# Fitting a minibinder to the helices and loops of a RidA protein

An arginine stands on one helix of the target, a bacterial RidA family protein, and the starting minibinder surrounds it with acidic and aliphatic side chains. All structures and binding effects described here are computed, not measured.

Target sequence: MPKEHLNPRELPNWAETFSQIVVVRTTAARLIWVSGQVAVDADNRVVGPGDLAQQAEYAFGNLSMALEAAGASLDDVVRLGIYVKNLRHEDRAVIRKALRRVFVRDTLPTSTWLGVTSLALDELLIEVEATAVIELNDVAPPNITVQRTSARGSRQESLGTDRRDRHPEP

Starting binder: SLTSDVAGFEVELDRDDDGRPVVVITRGDYERVYNLADARIEIEDDEDDPDYVVFRLYRRVRGRLRAVMAFLLRKDDD

In silico complex, binder last:
Amino acid sequence: MPKEHLNPRELPNWAETFSQIVVVRTTAARLIWVSGQVAVDADNRVVGPGDLAQQAEYAFGNLSMALEAAGASLDDVVRLGIYVKNLRHEDRAVIRKALRRVFVRDTLPTSTWLGVTSLALDELLIEVEATAVIELNDVAPPNITVQRTSARGSRQESLGTDRRDRHPEP
Amino acid sequence: SLTSDVAGFEVELDRDDDGRPVVVITRGDYERVYNLADARIEIEDDEDDPDYVVFRLYRRVRGRLRAVMAFLLRKDDD
Repeated sequence: MPKEHLNPRELPNWAETFSQIVVVRTTAARLIWVSGQVAVDADNRVVGPGDLAQQAEYAFGNLSMALEAAGASLDDVVRLGIYVKNLRHEDRAVIRKALRRVFVRDTLPTSTWLGVTSLALDELLIEVEATAVIELNDVAPPNITVQRTSARGSRQESLGTDRRDRHPEP
Repeated sequence: SLTSDVAGFEVELDRDDDGRPVVVITRGDYERVYNLADARIEIEDDEDDPDYVVFRLYRRVRGRLRAVMAFLLRKDDD
């Protein structure tokens, strides 16, 4: 089966060493492997040194972006690997809270949590890898309104019904 | 607009070229626009930190809501 390798530019660039995402398409499904996500931005800078909660949130944000690039949702994750530098008992509550914000109760994936001595960069505290499976009918279409409007309209926006104006491309 | 100090995302409510309400999600060069006719936003106070809300985004795919992302947003009311 053909494999598709994805390295979205919005994620850190590790393309000389590994692929961020590998997708295998079958007749009925996409099988998606997402490399371990860490608190590193698109310029390869560590976010939140010393702050496990911030790093967990950032890493799950990177995971969400990777899944979207593969046409998947958080609901499609079947397996998480969670690796925590020098994992302590109190760290578990921090990780659980971050995980519960991302995965609601009826879509919790399987997971393995391990303490490790170190991660690839000295300042990294947590790494999250994922495997996802999505039925082809559930693959999200591309966002159809990307860059149609240049948003500037300032209105009160408490209900999510108003927003700024955007300018389309000529 | 609301910004996540923790996850780095920015959330902005806007309108597309036809005046339809959209939500815009950004982080660095990452930008996605979701039409609120095909998306759902849920916001609730974070139970542990009163300075934060939990923002959740769902996208409708063939009539079903699919979870796109969720993260903390700081209550920046100043």

That arginine is target Arg101. Mutations always belong to the binder, and the residues they contact belong to the target. Each variant is built on and compared with the baseline, the best design so far.

## The helical face

The first variant combines p.Val6Asn, in a loop against Gln54 and Glu57; p.Tyr30Trp, on strand 4 against Glu10 and Met65; and two strand 7 mutations, p.Arg66Lys, where arginine pairs with Asp76, and p.Ala70Ser, at a barely engaged position. The calculation favors it, and it becomes the baseline. Asn6 adds a hydrogen bond to Glu57, while Trp30 and Lys66 keep those earlier partners. The added bond may help, but the binder also shifts and exchanges salt bridges elsewhere.

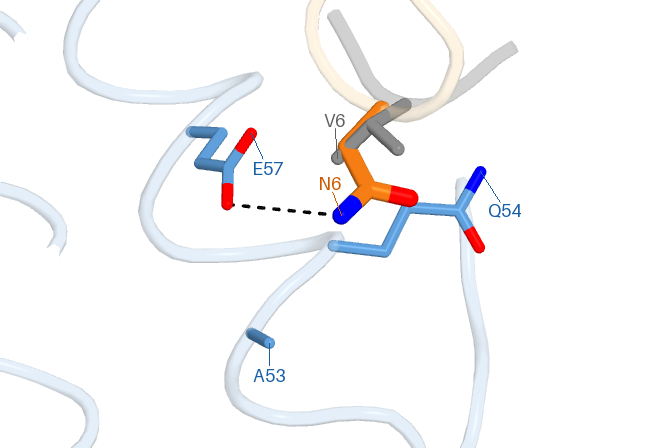
Binder p.Val6Asn beside target Ala53, Gln54 and Glu57, with the old side chain gray, the new one orange and target residues blue. Dashes in these pictures mark polar contacts in a single prediction; the text follows the consensus of the predictions, so the two can differ.

Next come p.Phe9Leu and p.Glu12Arg on strand 2, with p.Arg32Met. Phe9 lies against Gly61 and Met65, Glu12 only grazes the target, and strand 4's Arg32 pairs with Glu68. This variant is predicted to weaken binding. Leu9 and Arg12 find no steady partner, and Met32 trades the salt bridge for contact with Ile144. Leucine probably cannot cover the flat patch that a glycine leaves on a helix as a ring does.

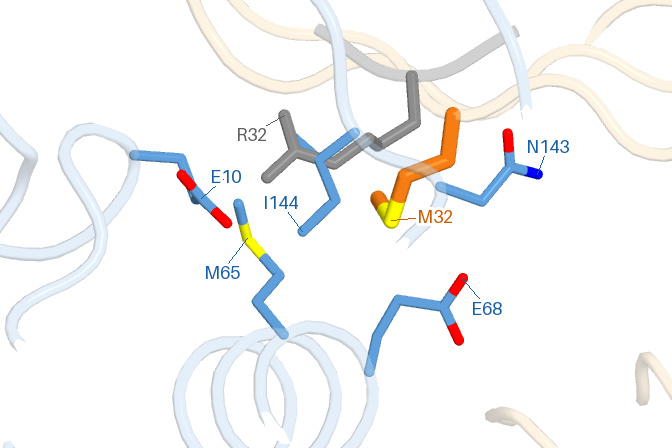
Binder p.Arg32Met with target Glu10, Met65, Glu68, Asn143 and Ile144.

Loop residue Ala7 touches Glu57, binder Arg62 hydrogen-bonds to the Asn137 backbone from another loop, and Glu12 and Leu13 contribute little. Together, p.Ala7Glu, p.Glu12Gln, p.Leu13Lys and p.Arg62Gln are disfavored. Gln62 keeps its bond and Lys13 reaches Leu159, but Glu7 approaches Asp41 and Asn6 loses Glu57. Repulsion between acids and a displaced loop are plausible causes.

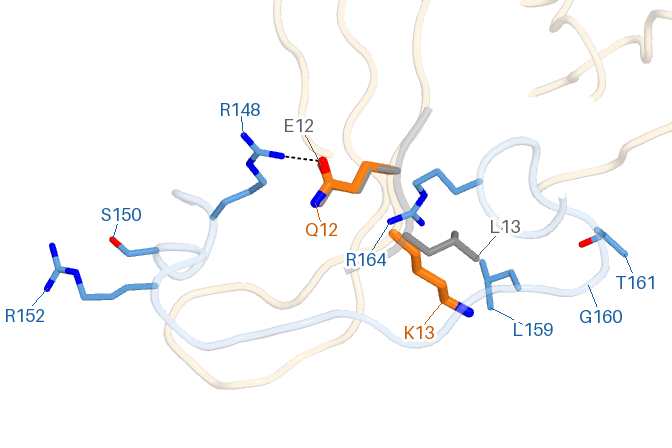
Binder p.Glu12Gln and p.Leu13Lys with target Arg148, Ser150, Arg152 and Leu159.

## Charged and polar contacts

The mutations p.Asp14Ser, p.Val24Ile and p.Lys66Asn alter a strand 2 salt bridge to Arg148, a strand 3 contact with the same arginine, and the pairing with Asp76. Predicted binding weakens. Both salt bridges disappear and Ile24 hardly reaches Arg148, so the short, neutral replacements seem poorly matched to these charged partners.

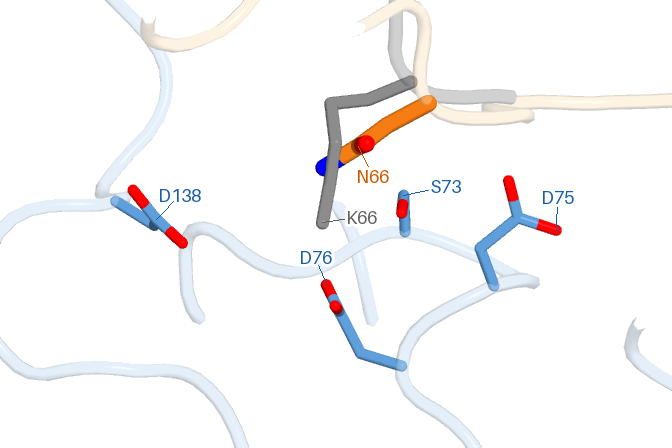
Binder p.Lys66Asn with target Ser73, Asp75, Asp76 and Asp138.

Another variant carries p.Glu12Phe, p.Val33Ser, p.Arg56Glu and p.Arg64Gln. Glu12 and Val33 skim the target, strand 6's Arg56 bonds to the Arg100 backbone, and strand 7's Arg64 pairs with Asp138. The calculation is essentially indifferent, so the baseline stays. Both arginine bonds go, Glu56 still touches Val104, and Phe12 meets Arg166. Either those bonds matter little or the new packing offsets them.

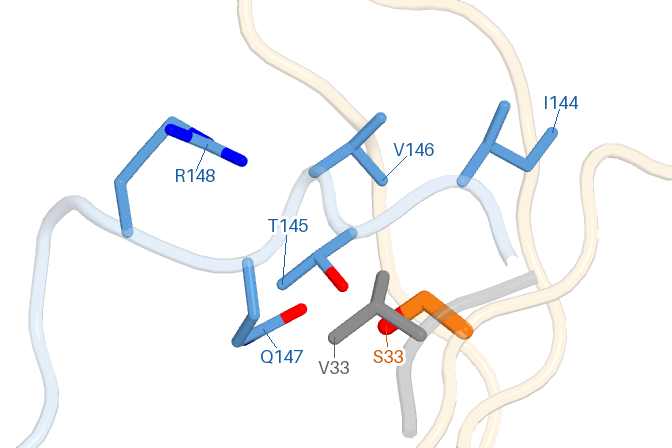
Binder p.Val33Ser beside target Ile144 through Arg148.

On strand 3, Arg27 rests on Tyr58 and hydrogen-bonds to Asn62; nearby loop residue Asp29 barely meets Glu10. The pair p.Arg27His and p.Asp29Asn is predicted to weaken binding greatly. His27 touches Tyr58 and Met65 but loses the hydrogen bond, while Asn29 stays peripheral. Arginine's long stem and polar tip probably serve this spot in a way histidine cannot.

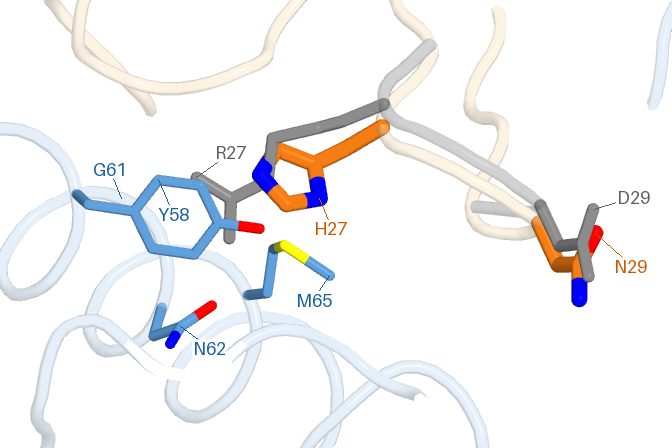
Binder p.Arg27His and p.Asp29Asn with target Tyr58, Gly61, Asn62 and Met65.

## Strand 7 and the surrounding loops

Binder Ala67 makes backbone hydrogen bonds with Leu74 and Asp75, while its neighbor Val68 scarcely touches anything. Introducing p.Ala67Leu and p.Val68Tyr is predicted to strengthen binding, and both are carried forward. Leu67 preserves the backbone bonds, and Tyr68 spreads over Ala72, Ser73 and Ala140. Larger side chains likely fill spare room beside a stretch already held by its backbone.

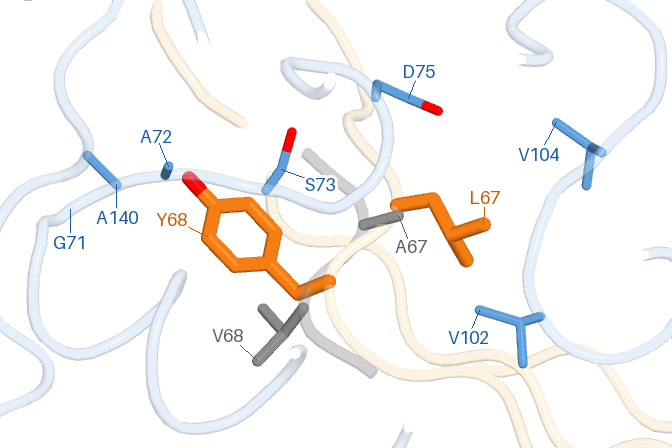
Binder p.Ala67Leu and p.Val68Tyr with target Gly71, Ala72, Ser73, Asp75 and Ala140.

The next set is p.Glu31Arg, p.Asp48Thr and p.Lys66Gln. Glu31 on strand 4 brushes Arg166, loop residue Asp48 lies against Lys97, and Lys66 still pairs with Asp76. The calculation disfavors the set. Thr48 gains a hydrogen bond to Arg101, but Arg31 has no steady partner and Gln66 loses the salt bridge. As with asparagine, removing the charge at binder position 66 looks costly.

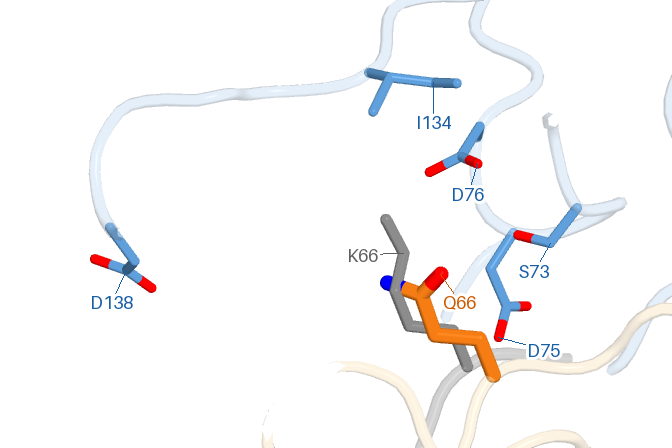
Binder p.Lys66Gln with target Ser73, Asp75, Asp76, Ile134 and Asp138.

With p.Trp30Arg, p.Arg64Lys and p.Leu72Tyr, the residues replaced are the ring on Glu10 and Met65, a now unengaged arginine, and a strand 7 leucine touching Glu57 and Arg101. Predicted binding weakens sharply. Arg30 moves to Thr145 and Gln147, Lys64 barely engages, and Tyr72 gains a hydrogen bond to Arg101. Losing the ring on Met65 may be responsible, though extra bulk at binder position 72 could contribute.

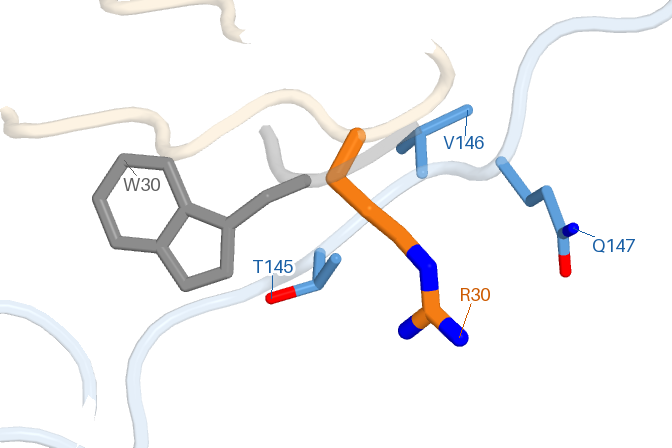
Binder p.Trp30Arg with target Thr145, Val146 and Gln147, the old binder laid onto the new pose.

Loop residue Asp46 forms a salt bridge with Arg101, Leu65 grazes Asp75, and Leu67 holds the backbone bonds. A variant with p.Asp46His, p.Leu65Asp and p.Leu67Met is disfavored. Met67 keeps those bonds, but His46 gives up the salt bridge and Asp65 places an acid near Asp75. Either electrostatic change could explain the result.

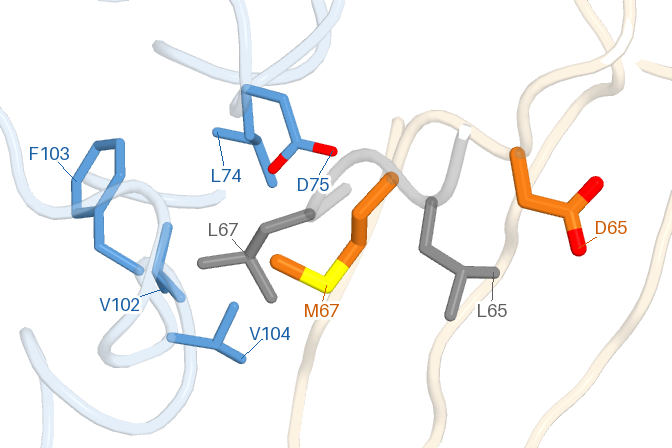
Binder p.Leu67Met and p.Leu65Asp with target Leu74, Asp75, Val102, Phe103 and Val104.

Then come p.Val24Ile, p.Asp29Ala and p.Arg62Tyr. Val24 now lacks a steady partner, Asp29 brushes Arg166, and Arg62 leans on Asn137. Predicted binding is about unchanged, and the baseline stands. Ile24 reaches Arg152, Ala29 makes no steady contact, and Tyr62 loosens from Asn137. That Asp29 can go so easily points toward Arg27 as the cause of the earlier large loss.

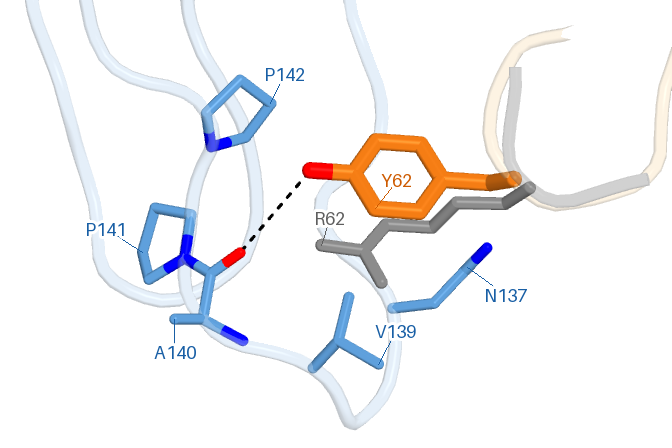
Binder p.Arg62Tyr with target Asn137 and Val139 through Pro142, the old binder laid onto the new pose.

## Around target Met65 and Glu68

On strand 2, p.Phe9His replaces the ring over Gly61 and Met65, and p.Asp14Phe replaces an acid that currently has no steady partner. The calculation strongly disfavors them. His9 retains only Gly61, Phe14 hardly touches the target, and Asn6 loses its bond to Glu57. A smaller, more polar ring is probably a poor partner for methionine.

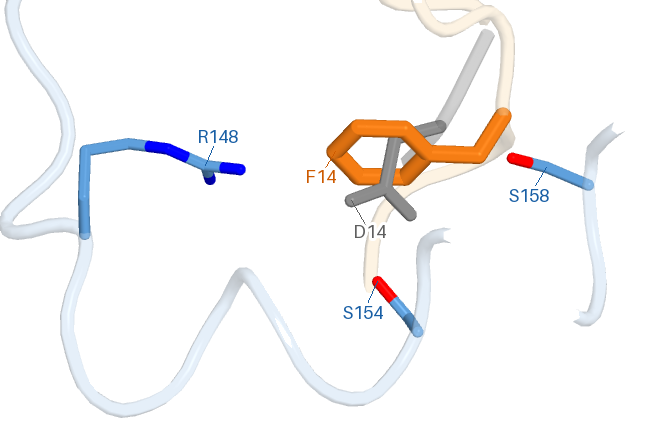
Binder p.Asp14Phe with target Arg148, Ser154 and Ser158, the old binder laid onto the new pose.

The combination p.Arg27Leu, p.Leu65Phe and p.Lys66Arg changes the contact with Tyr58 and Asn62, the marginal one with Asp75, and the salt bridge to Asp76. It is predicted to weaken binding severely. The model cannot place this binder reliably, so its contacts offer no explanation. Arginine already paired with Asp76 in the starting design, which makes losing Arg27 a likelier cause, although Phe65 cannot be excluded.

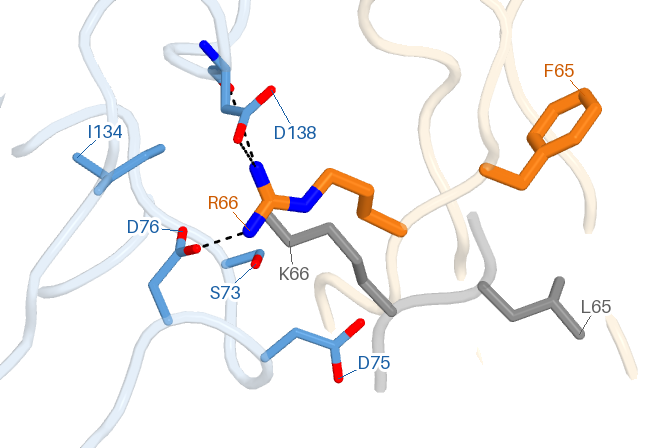
Binder p.Lys66Arg and p.Leu65Phe with target Ser73, Asp75, Asp76, Ile134 and Asp138.

Strand 6's Arg59 bonds to the Pro141 backbone, strand 7's Met69 touches Ser64, and Leu72 touches Glu57 and Arg101. Applying p.Arg59His, p.Met69Tyr and p.Leu72Ala is predicted to strengthen binding, giving a new baseline. Tyr69 lies along Ser64, Met65 and Glu68 and hydrogen-bonds to the glutamate, as binder Tyr34 now does too. His59 rests on Pro141, and Ala72 still meets Arg101. Tyrosine's broad ring and hydroxyl seem well suited to this helix, though no variant tests it alone.

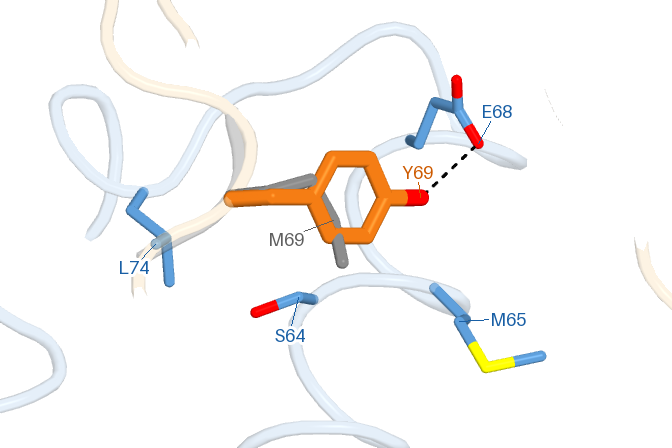
Binder p.Met69Tyr with target Ser64, Met65, Glu68 and Leu74, the old binder laid onto the new pose.

The mutations p.Ala7Glu and p.Phe9Leu return, joined by p.Ile41Ala on strand 5. Ala7 touches Glu57, Phe9 covers Gly61 and Met65, and Ile41 has no steady target contact. This variant is heavily disfavored. Glu7 moves to Val47 and Tyr58, Leu9 again disengages, and Asn6 loses its hydrogen bond. The pattern echoes earlier losses, though trimming Ile41 might also disturb the binder's fold.

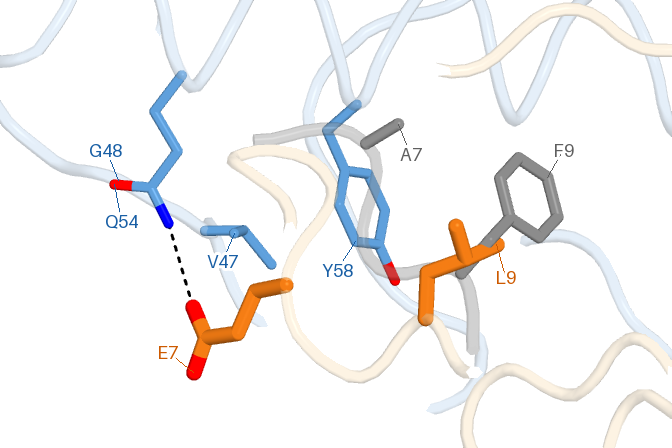
Binder p.Ala7Glu and p.Phe9Leu with target Val47, Gly48, Gln54 and Tyr58, the old binder laid onto the new pose.

Strand 4's Tyr34 bonds to Glu68, strand 6's Tyr52 grazes Arg101, and strand 7's Leu73 has no steady partner. The conservative set p.Tyr34Phe, p.Tyr52Phe and p.Leu73Ile is favored and carried forward. Phe34 gives up the hydrogen bond and settles against Ile144, which binder Tyr68 now also reaches; Phe52 and Ile73 remain peripheral. A nonpolar cluster around Ile144 may be worth more than the lost bond.

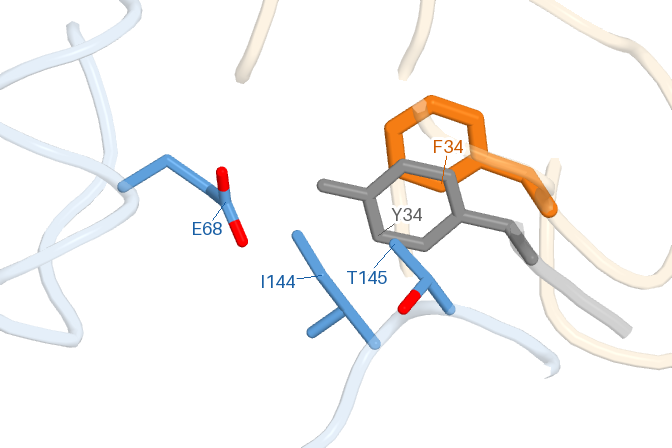
Binder p.Tyr34Phe with target Glu68, Ile144 and Thr145.

## What the target wants

That last variant is the best overall, with a confidently modelled interface and much stronger predicted binding than the starting design.

Final binder: SLTSDNAGFEVELDRDDDGRPVVVITRGDWERVFNLADARIEIEDDEDDPDFVVFRLYHRVRGRLKLYYSFAIRKDDD

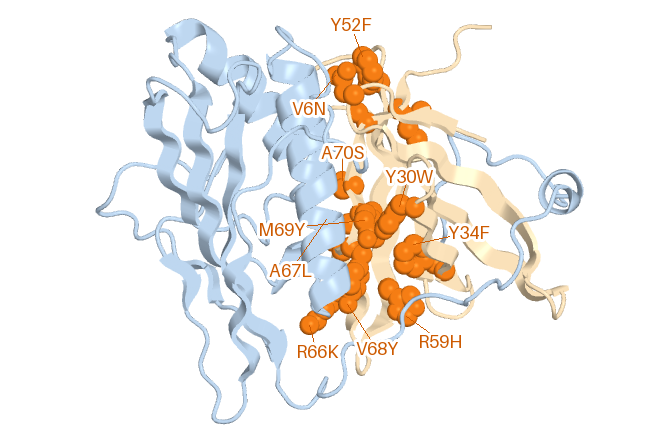
The final complex, with the target pale blue, the binder pale orange and side chains that differ from the start as orange spheres.

The predictions favor aromatic rings at binder positions 9, 30 and 69 around target Met65, with Arg27 reaching Tyr58 and Asn62, and Asn6 and a small residue 7 beside Glu57. They also favor binder Phe34 and Tyr68 against target Ile144, next to the backbone bonds from Leu67 to target Leu74 and Asp75.

Around these contacts, the favored charges are complementary: binder Lys66 toward target Asp76, Arg32 toward Glu68, and the acidic loop from Asp46 to Asp49 toward Lys97, Arg100 and Arg101. The calculation argues against replacing binder Phe9 or Arg27, putting arginine at position 30 or glutamate at 7, and neutralizing position 46 or 66. Because mutations always came in groups, each preference is an inference, best supported where different variants agree.